The target is a bacterial protein annotated as part of a plasmid stabilization system. The site considered here spans several of its strands and the adjoining C-terminal helix.

Target sequence: MYKLDISKKAFDFIKNLQAKQFKQVQIAILELLKNPTPHDSKALVNYPNLFRKDIGEYRVVYRYDTEVVYIMLVDKRNDDEIYKQLKRLS

Starting nanobody (VHH) sequence: QVQLQESGGGLVQAGGSLRLSCAASGSISSIMAMGWYRQAPGKEREFVAGINFIDSTIYADSVKGRFTISRDNAKNTVYLQMNSLKPEDTAVYYCAVSTRFGPISEFKSPENIDYWGQGTQVTVSS

The predicted pose of the binder on its target:
Amino acid sequence: MYKLDISKKAFDFIKNLQAKQFKQVQIAILELLKNPTPHDSKALVNYPNLFRKDIGEYRVVYRYDTEVVYIMLVDKRNDDEIYKQLKRLS
Amino acid sequence: QVQLQESGGGLVQAGGSLRLSCAASGSISSIMAMGWYRQAPGKEREFVAGINFIDSTIYADSVKGRFTISRDNAKNTVYLQMNSLKPEDTAVYYCAVSTRFGPISEFKSPENIDYWGQGTQVTVSS
């Protein structure tokens, strides 16, 4: 099982979710710790070193090494929201 | 906490090349950008190059075209390939980390740097 390392930005988003959505996202993250390359995960378009996993209305953006899954961003699955945040880093 | 370990410095003749490495450990998810600053004797510490987790890069004008910053996600390590070295590049090179979520250009300001390495000496002889 991989270790979890979660960014402050991702943590702040998750902790403000209502209980049902929080549970859905939490389970998705735990599943990534068991297997960071599930069949429903894909490289993020235009950012080939970042991966995405969608759960319900939400998208988890992450990377990983041999021991750790790094949760970088969590936001609504709308590609515009994640894309807007990543563009701010350019 | 983030710990930084630089390596790869040394003595080289003008026109030569060196590759610096900086390995990060600790709170890796807090790292938004990494890169290098340098300080020559009697001068202020100055920005050299930066890269963030989406691979956006930024360089000081004095090193553009000669230096290339890159990173290896698997090792949480950044590299600075320094080519066509000049005596003016002689300095202690410091690995730097920013935890700020913002444009890569913010890495150019030393007040935005949260963690510093201990430095590695680069000396370029005539």

Numbering is sequential along each chain and follows no antibody scheme. All structures and effects on binding are computed, and none is measured. Each mutant is built on, and compared with, the best design so far, called the parent.

In the starting model, binder CDR1 lies against target Asp5, Ile6, Ser7 and Tyr70. Phe53 and Ile54 of CDR2 cover target Tyr47, Leu50, Met72, Leu86 and Leu89, while Phe101 of CDR3 meets target Lys9, Leu73 and the helix.

## Mutant 1: position 28

Lysine in place of binder Ile28 is predicted to be neutral. Both residues make a backbone hydrogen bond to target Asp5 and rest against target Tyr70. The aliphatic stem of lysine probably stands in for isoleucine, and its charge finds no new partner. The parent is retained.

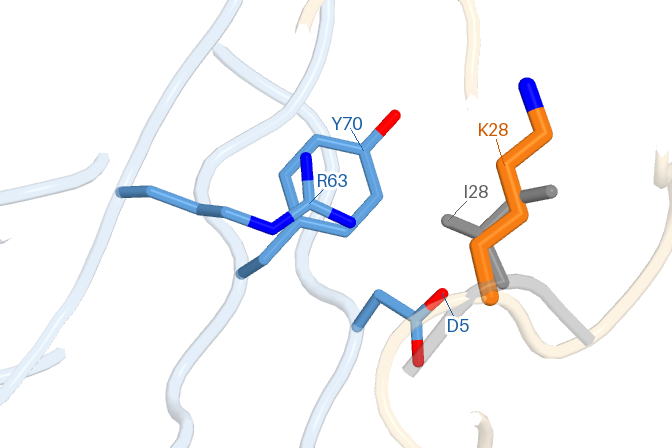
Lysine in place of binder Ile28 near target Asp5, Arg63 and Tyr70, with the old side chain gray, the new one orange and target residues blue. Dashes in these pictures mark polar contacts in a single prediction; the text counts only contacts that most of the models share.

## Mutant 2: position 30

With glycine in place of binder Ser30, the modelled interface improves. The serine has no steady contact, whereas the glycine backbone hydrogen-bonds to target Asp5. Nearby in CDR1, Met32 settles against target Met72, although Ile28 and Ser29 lose their backbone bonds to Asp5 and Ile28 leaves target Tyr70. The flexibility of glycine may let the loop sit more comfortably. This mutant becomes the parent.

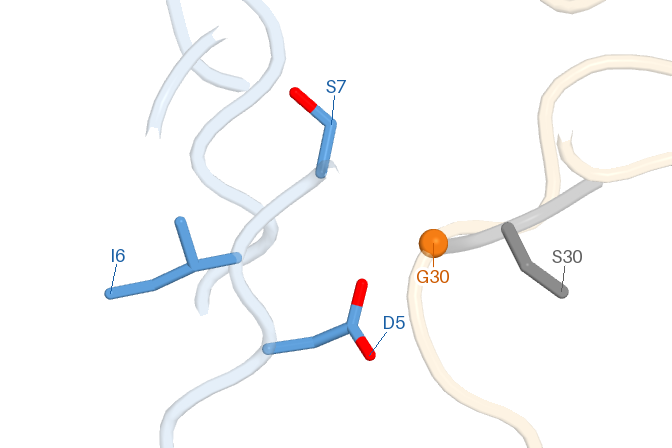
Glycine in place of binder Ser30, with target Asp5, Ile6 and Ser7.

## Mutant 3: position 32

Phenylalanine in place of binder Met32 is predicted to destabilize the complex markedly. Methionine lies against target Ser7 and Met72, but the ring only grazes these residues and Lys9. Binder Ile28 and Ser29 recover their backbone bonds to target Asp5 as Gly30 loses its own. In these surroundings, the rigid ring seems unable to reproduce the packing of the flexible chain. The parent stands.

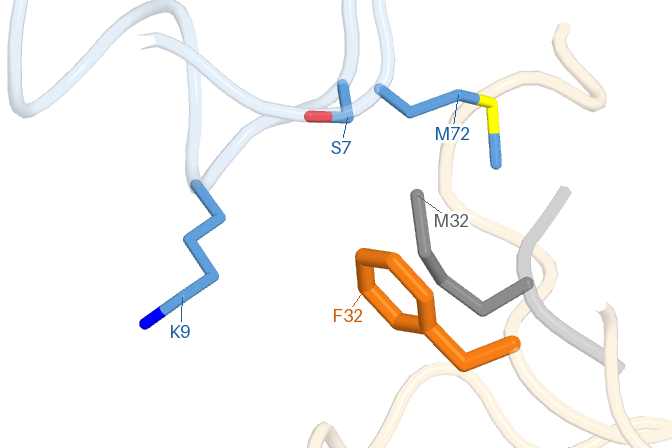
Phenylalanine in place of binder Met32, with target Ser7, Lys9 and Met72.

## Mutant 4: positions 29, 53 and 56

The binder receives proline in place of Ser29, histidine in place of Phe53 and asparagine in place of Ser56, a combination predicted to be strongly deleterious. No reliable bound arrangement emerges. In the parent, Ser29 hydrogen-bonds to target Asp5, Phe53 covers target Leu50, Met72, Leu86 and Leu89, and Ser56 skims the target's C-terminus. Proline may constrain CDR1, and histidine may be too polar for that hydrophobic patch, but their effects cannot be separated. None is kept.

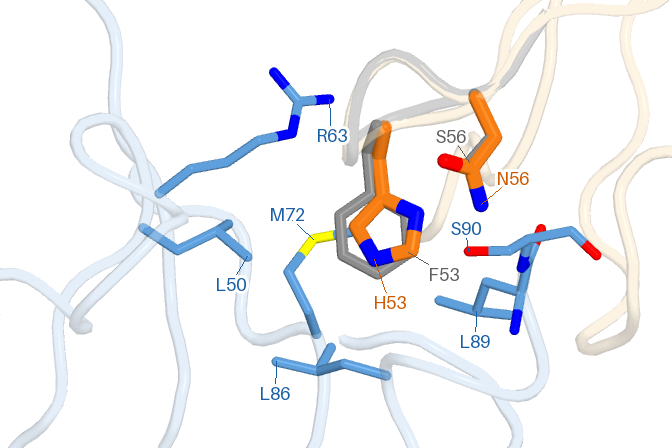
Histidine in place of binder Phe53 and asparagine in place of Ser56, overlaid on the parent's pose near target Leu50, Met72, Leu86, Leu89 and Ser90.

## Mutant 5: positions 29, 32 and 101

Alanine in place of binder Ser29, phenylalanine in place of Met32 and leucine in place of Phe101 are together predicted to boost binding. Ala29 trades the serine's hydrogen bond to target Asp5 for a backbone one and nestles among target Asp5, Ile6, Ser7 and Tyr70. Phe32 now rests on target Met72 and Leu73, while Leu101 keeps contact with target Lys9, Leu73 and Leu89 but gives up Gln85. Binder Ile28 regains its contacts, Ser56 meets target Ser90, and Gly30 releases Asp5. Binder Arg71 also no longer sits near the like charge of target Arg63.

Since Phe32 alone fares badly, its effect evidently depends on the accompanying substitutions. Positions 32 and 101 both reach target Leu73, so the smaller leucine may make room for the ring. All three substitutions pass into the new parent.

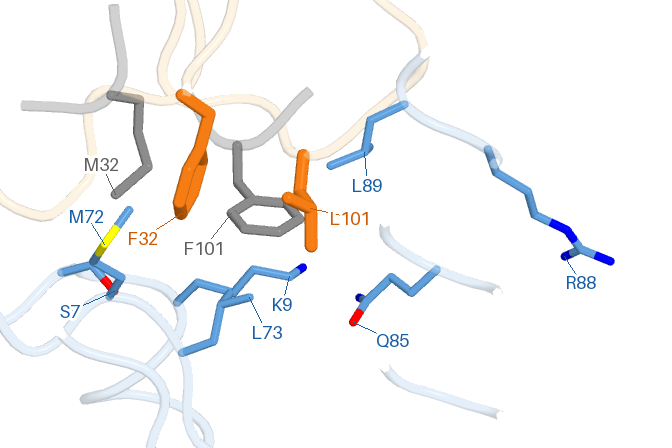
Leucine in place of binder Phe101 and phenylalanine in place of Met32, with target Lys9, Met72, Leu73, Gln85 and Leu89.

## Mutant 6: positions 28, 32 and 103

With lysine in place of binder Ile28, leucine in place of Phe32 and valine in place of Pro103, the modelled interface deteriorates sharply. The binder cannot be placed with confidence. Lys28 is neutral in the starting design, and Pro103 only brushes target Arg88, Leu89 and Ser90. Removal of the ring from target Met72 and Leu73 is therefore a plausible cause, although proline may also shape CDR3. The parent is unchanged.

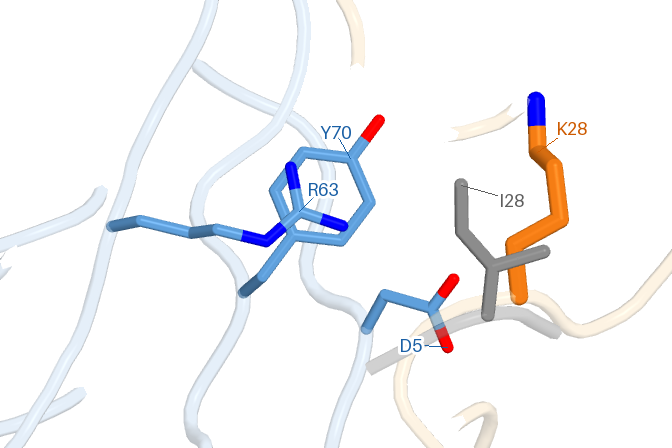
Lysine in place of binder Ile28, with target Asp5, Arg63 and Tyr70.

## Mutant 7: position 32

Tyrosine in place of binder Phe32 is predicted to leave binding about the same. It preserves the packing against target Met72 and Leu73, reaches Lys9, and adds hydrogen bonds to Ser7 and the Met72 backbone. These bonds may merely repay the cost of taking the hydroxyl out of water. Phe32 stays.

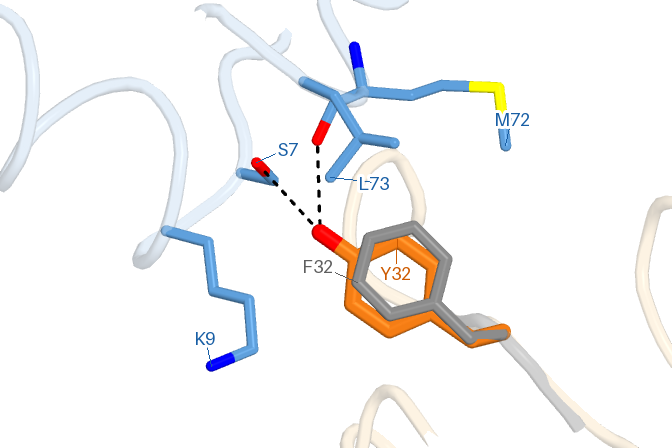
Tyrosine in place of binder Phe32, with target Ser7, Lys9, Met72 and Leu73.

## Mutant 8: positions 28, 101 and 104

Proline in place of binder Ile28, phenylalanine in place of Leu101 and leucine in place of Ile104 are predicted to diminish binding greatly. Proline, which lacks an amide hydrogen, loses the backbone bond to target Asp5 but still touches Tyr70. Leu104 keeps the backbone bond to target Leu89, Phe101 regains target Gln85, and binder Ser56 parts from target Ser90. The missing bond may be responsible, as may the pairing of rings at 32 and 101, which also occurs in mutant 3. The set is discarded.

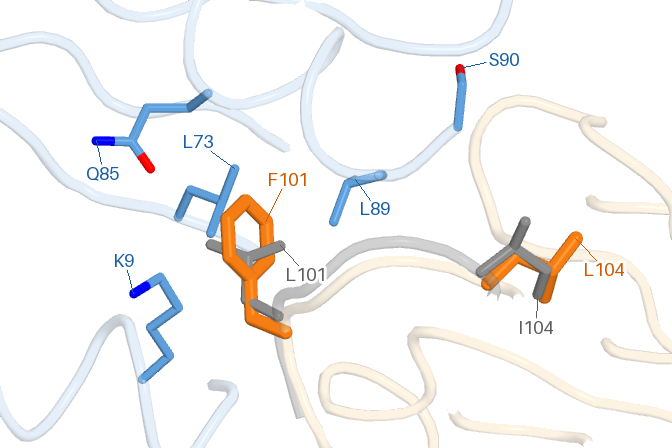
Phenylalanine in place of binder Leu101 and leucine in place of Ile104, with target Lys9, Leu73, Gln85, Leu89 and Ser90.

## Mutant 9: position 29

Arginine in place of binder Ala29 is predicted to be severely deleterious, and no dependable complex is obtained. The parent's alanine fits closely among target Asp5, Ile6, Ser7 and Tyr70. Arginine is probably too large for this space, whatever attraction the aspartate offers. Ala29 is kept.

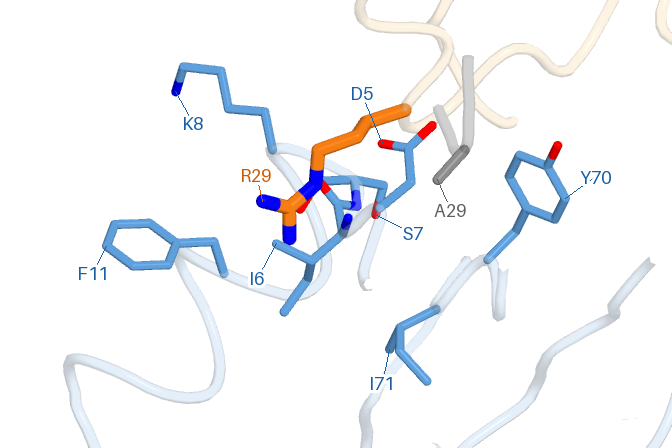
Arginine in place of binder Ala29, overlaid on the parent's pose near target Asp5, Ile6, Ser7 and Tyr70.

## Mutant 10: position 30

With asparagine in place of binder Gly30, the modelled interface deteriorates. Glycine scarcely reaches target Ser7, whereas asparagine lies against it and hydrogen-bonds to the backbone of target Lys8. These added contacts do not explain the result, which may instead reflect a loop shape that favors glycine. The parent is retained.

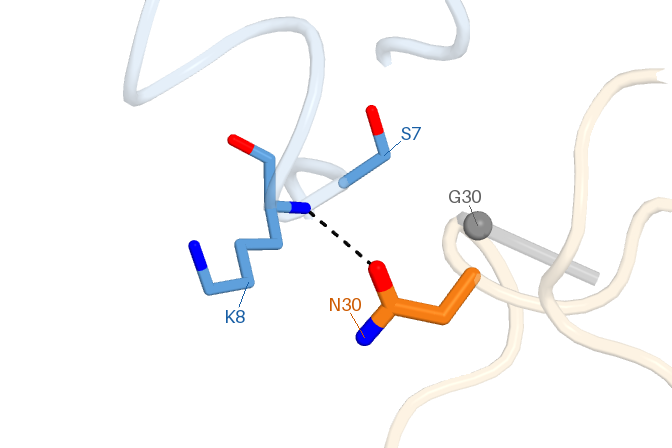
Asparagine in place of binder Gly30, with target Ser7 and Lys8.

## Mutant 11: positions 26, 27 and 101

Serine in place of binder Gly26, aspartate in place of Ser27 and methionine in place of Leu101 are predicted to destabilize the complex substantially. The binder shifts, with Ser26 hydrogen-bonding to target Glu67 and Met101 exchanging target Leu73 for Met72. Asp27 has no steady partner and may be repelled by target Asp5. Although Gly30 gains a backbone bond to Asp5, Ile28 and Ala29 lose theirs, and binder Arg71 again approaches target Arg63. No single substitution can be blamed, and none is carried forward.

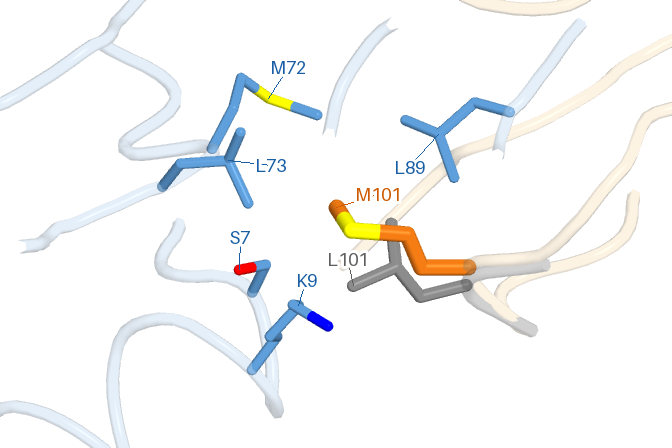
Methionine in place of binder Leu101, with the parent overlaid on the new pose near target Lys9, Met72, Leu73 and Leu89.

## Mutant 12: position 27

Arginine in place of binder Ser27 is predicted to be neutral. A glancing contact with target Asp5 becomes a salt bridge. At the rim of an interface, competition from water and the cost of ordering a long side chain may cancel such a gain. Ser27 remains.

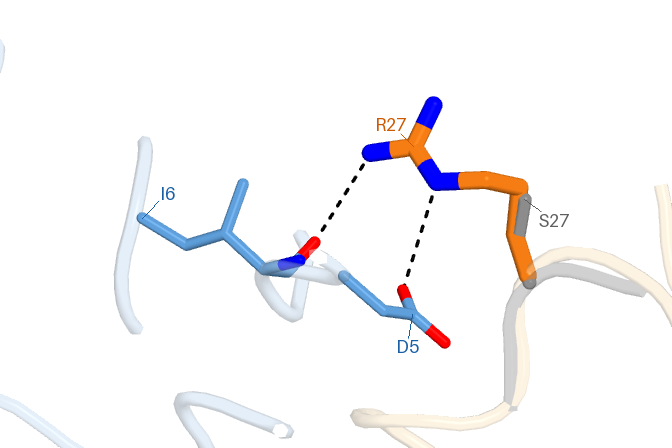
Arginine in place of binder Ser27, with target Asp5 and Ile6.

## Mutant 13: positions 27, 32 and 53

When the binder carries lysine in place of Ser27, tyrosine in place of Phe32 and tyrosine in place of Phe53, the modelled interface deteriorates severely. Its placement on the target is uncertain. Tyr32 and a positive charge at 27 are each tolerated alone, so suspicion falls on Tyr53, which would bring a hydroxyl toward target Leu50, Met72, Leu86 and Leu89. That substitution is not tested separately. The parent stands.

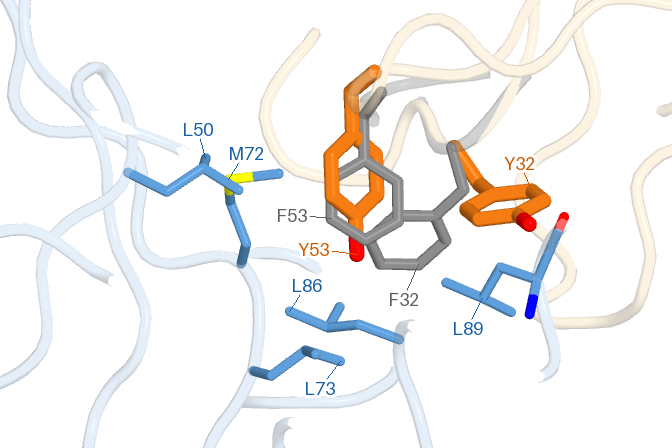
Tyrosines in place of binder Phe53 and Phe32, overlaid on the parent's pose near target Leu50, Met72, Leu73, Leu86 and Leu89.

## Mutant 14: position 29

Valine in place of binder Ala29 is predicted to diminish binding steeply, leaving no trustworthy model of the complex. Valine adds only two methyl groups, which suggests that the space beside target Asp5, Ile6, Ser7 and Tyr70 cannot accept even a small branch. Alanine is retained.

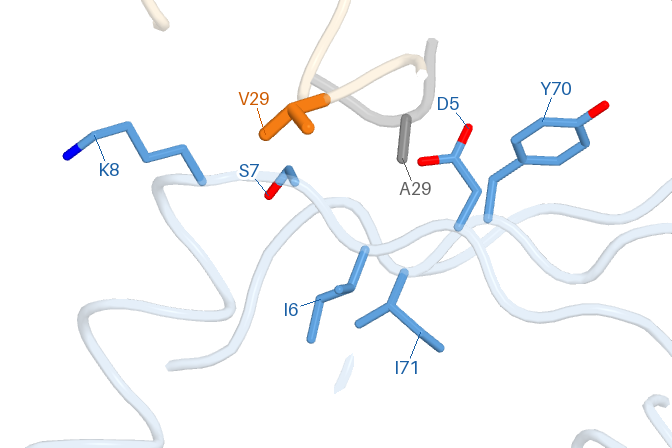
Valine in place of binder Ala29, overlaid on the parent's pose near target Asp5, Ile6, Ser7 and Tyr70.

## Mutant 15: positions 32, 52 and 103

This mutant has threonine in place of binder Phe32, tyrosine in place of Asn52 and glutamate in place of Pro103, and is predicted to be highly deleterious. Its binding mode is unresolved. Threonine probably cannot cover target Met72 and Leu73, and tyrosine is unlikely to reproduce the hydrogen bond from Asn52 to the backbone of target Leu89. Glutamate may also loosen CDR3. All three are dropped.

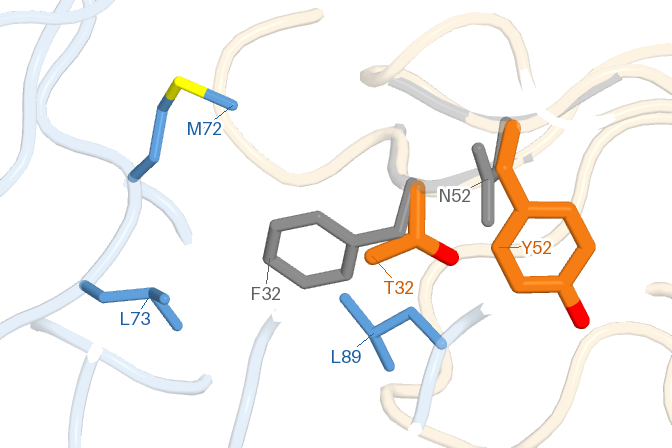
Threonine in place of binder Phe32 and tyrosine in place of Asn52, overlaid on the parent's pose near target Met72, Leu73 and Leu89.

## Mutant 16: positions 29, 101 and 103

Isoleucine in place of binder Ala29, with glutamine in place of both Leu101 and Pro103, is predicted to destabilize the complex greatly. No convincing bound structure results. Given the behavior of valine, crowding at 29 could suffice, though a polar amide at 101 may also suit target Leu73 and Leu89 poorly. The parent is unchanged.

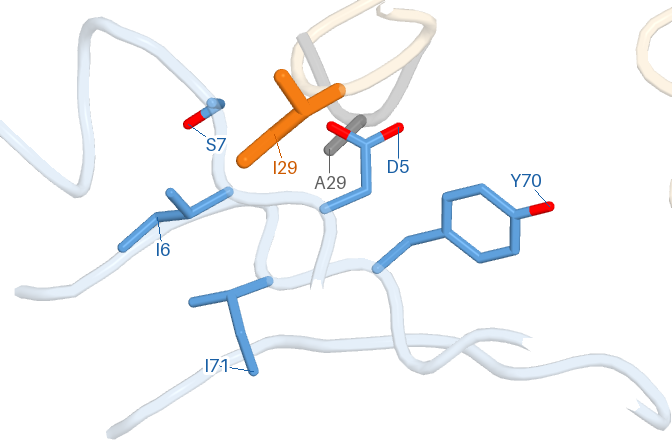
Isoleucine in place of binder Ala29, overlaid on the parent's pose near target Asp5, Ile6, Ser7 and Tyr70.

## Mutant 17: position 32

Leucine in place of binder Phe32 is predicted to be strongly deleterious, and the binder has no well-defined position. Hydrophobicity alone appears insufficient over target Met72 and Leu73. Branched leucine may lack the reach of phenylalanine, tyrosine or the earlier methionine. This substitution could by itself account for mutant 6, and it is not kept.

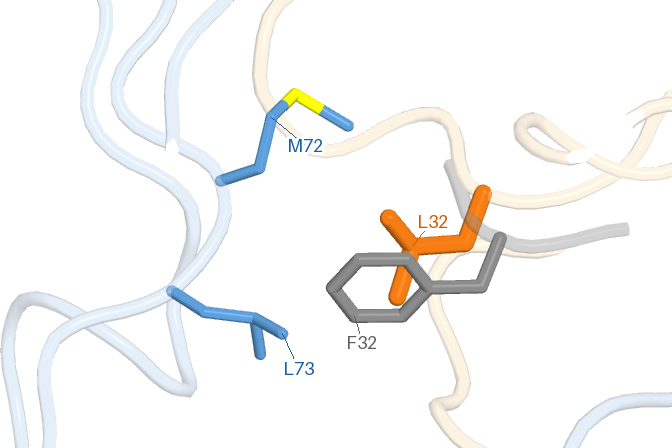
Leucine in place of binder Phe32, with target Met72 and Leu73.

## Final design and preferences of the site

The best design is mutant 5, with alanine in place of Ser29, glycine in place of Ser30, phenylalanine in place of Met32 and leucine in place of Phe101. Its interface is modelled with confidence and improves greatly on that of the starting design.

Final sequence: QVQLQESGGGLVQAGGSLRLSCAASGSIAGIFAMGWYRQAPGKEREFVAGINFIDSTIYADSVKGRFTISRDNAKNTVYLQMNSLKPEDTAVYYCAVSTRLGPISEFKSPENIDYWGQGTQVTVSS

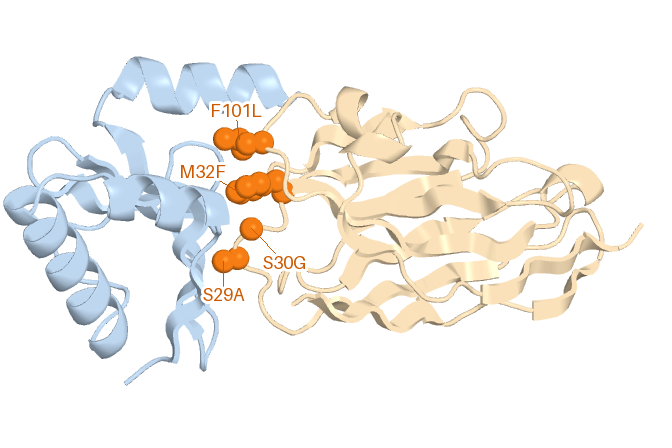
The final complex, with the target pale blue, the binder pale orange and side chains that differ from the start as orange spheres.

In binder CDR1, the predictions favor backbone hydrogen bonds from positions 28 and 29 to target Asp5, a small alanine at 29 and glycine at 30. They favor phenylalanine or tyrosine at 32, over target Met72 and Leu73, when Ala29 and Leu101 accompany it. Binder Phe53, Ile54 and Leu101 supply hydrophobic cover around target Leu89, whose backbone bonds to binder Asn52 and Ile104. Binder Ser56 and Asn76 add hydrogen bonds to target Ser90 and Arg63, respectively. Preferences outside CDR1 are less certain, since those positions change only in combination or not at all.

The predictions disfavor bulky or branched residues at 29, asparagine at 30 and leucine at 32. More tentatively, they disfavor proline at 28, an acid at 27, polar rings at 53 and phenylalanine at both 32 and 101. Added polar contacts from positions 27, 30 and 32 bring no predicted gain, so close fit appears to matter more here than extra hydrogen bonds or salt bridges.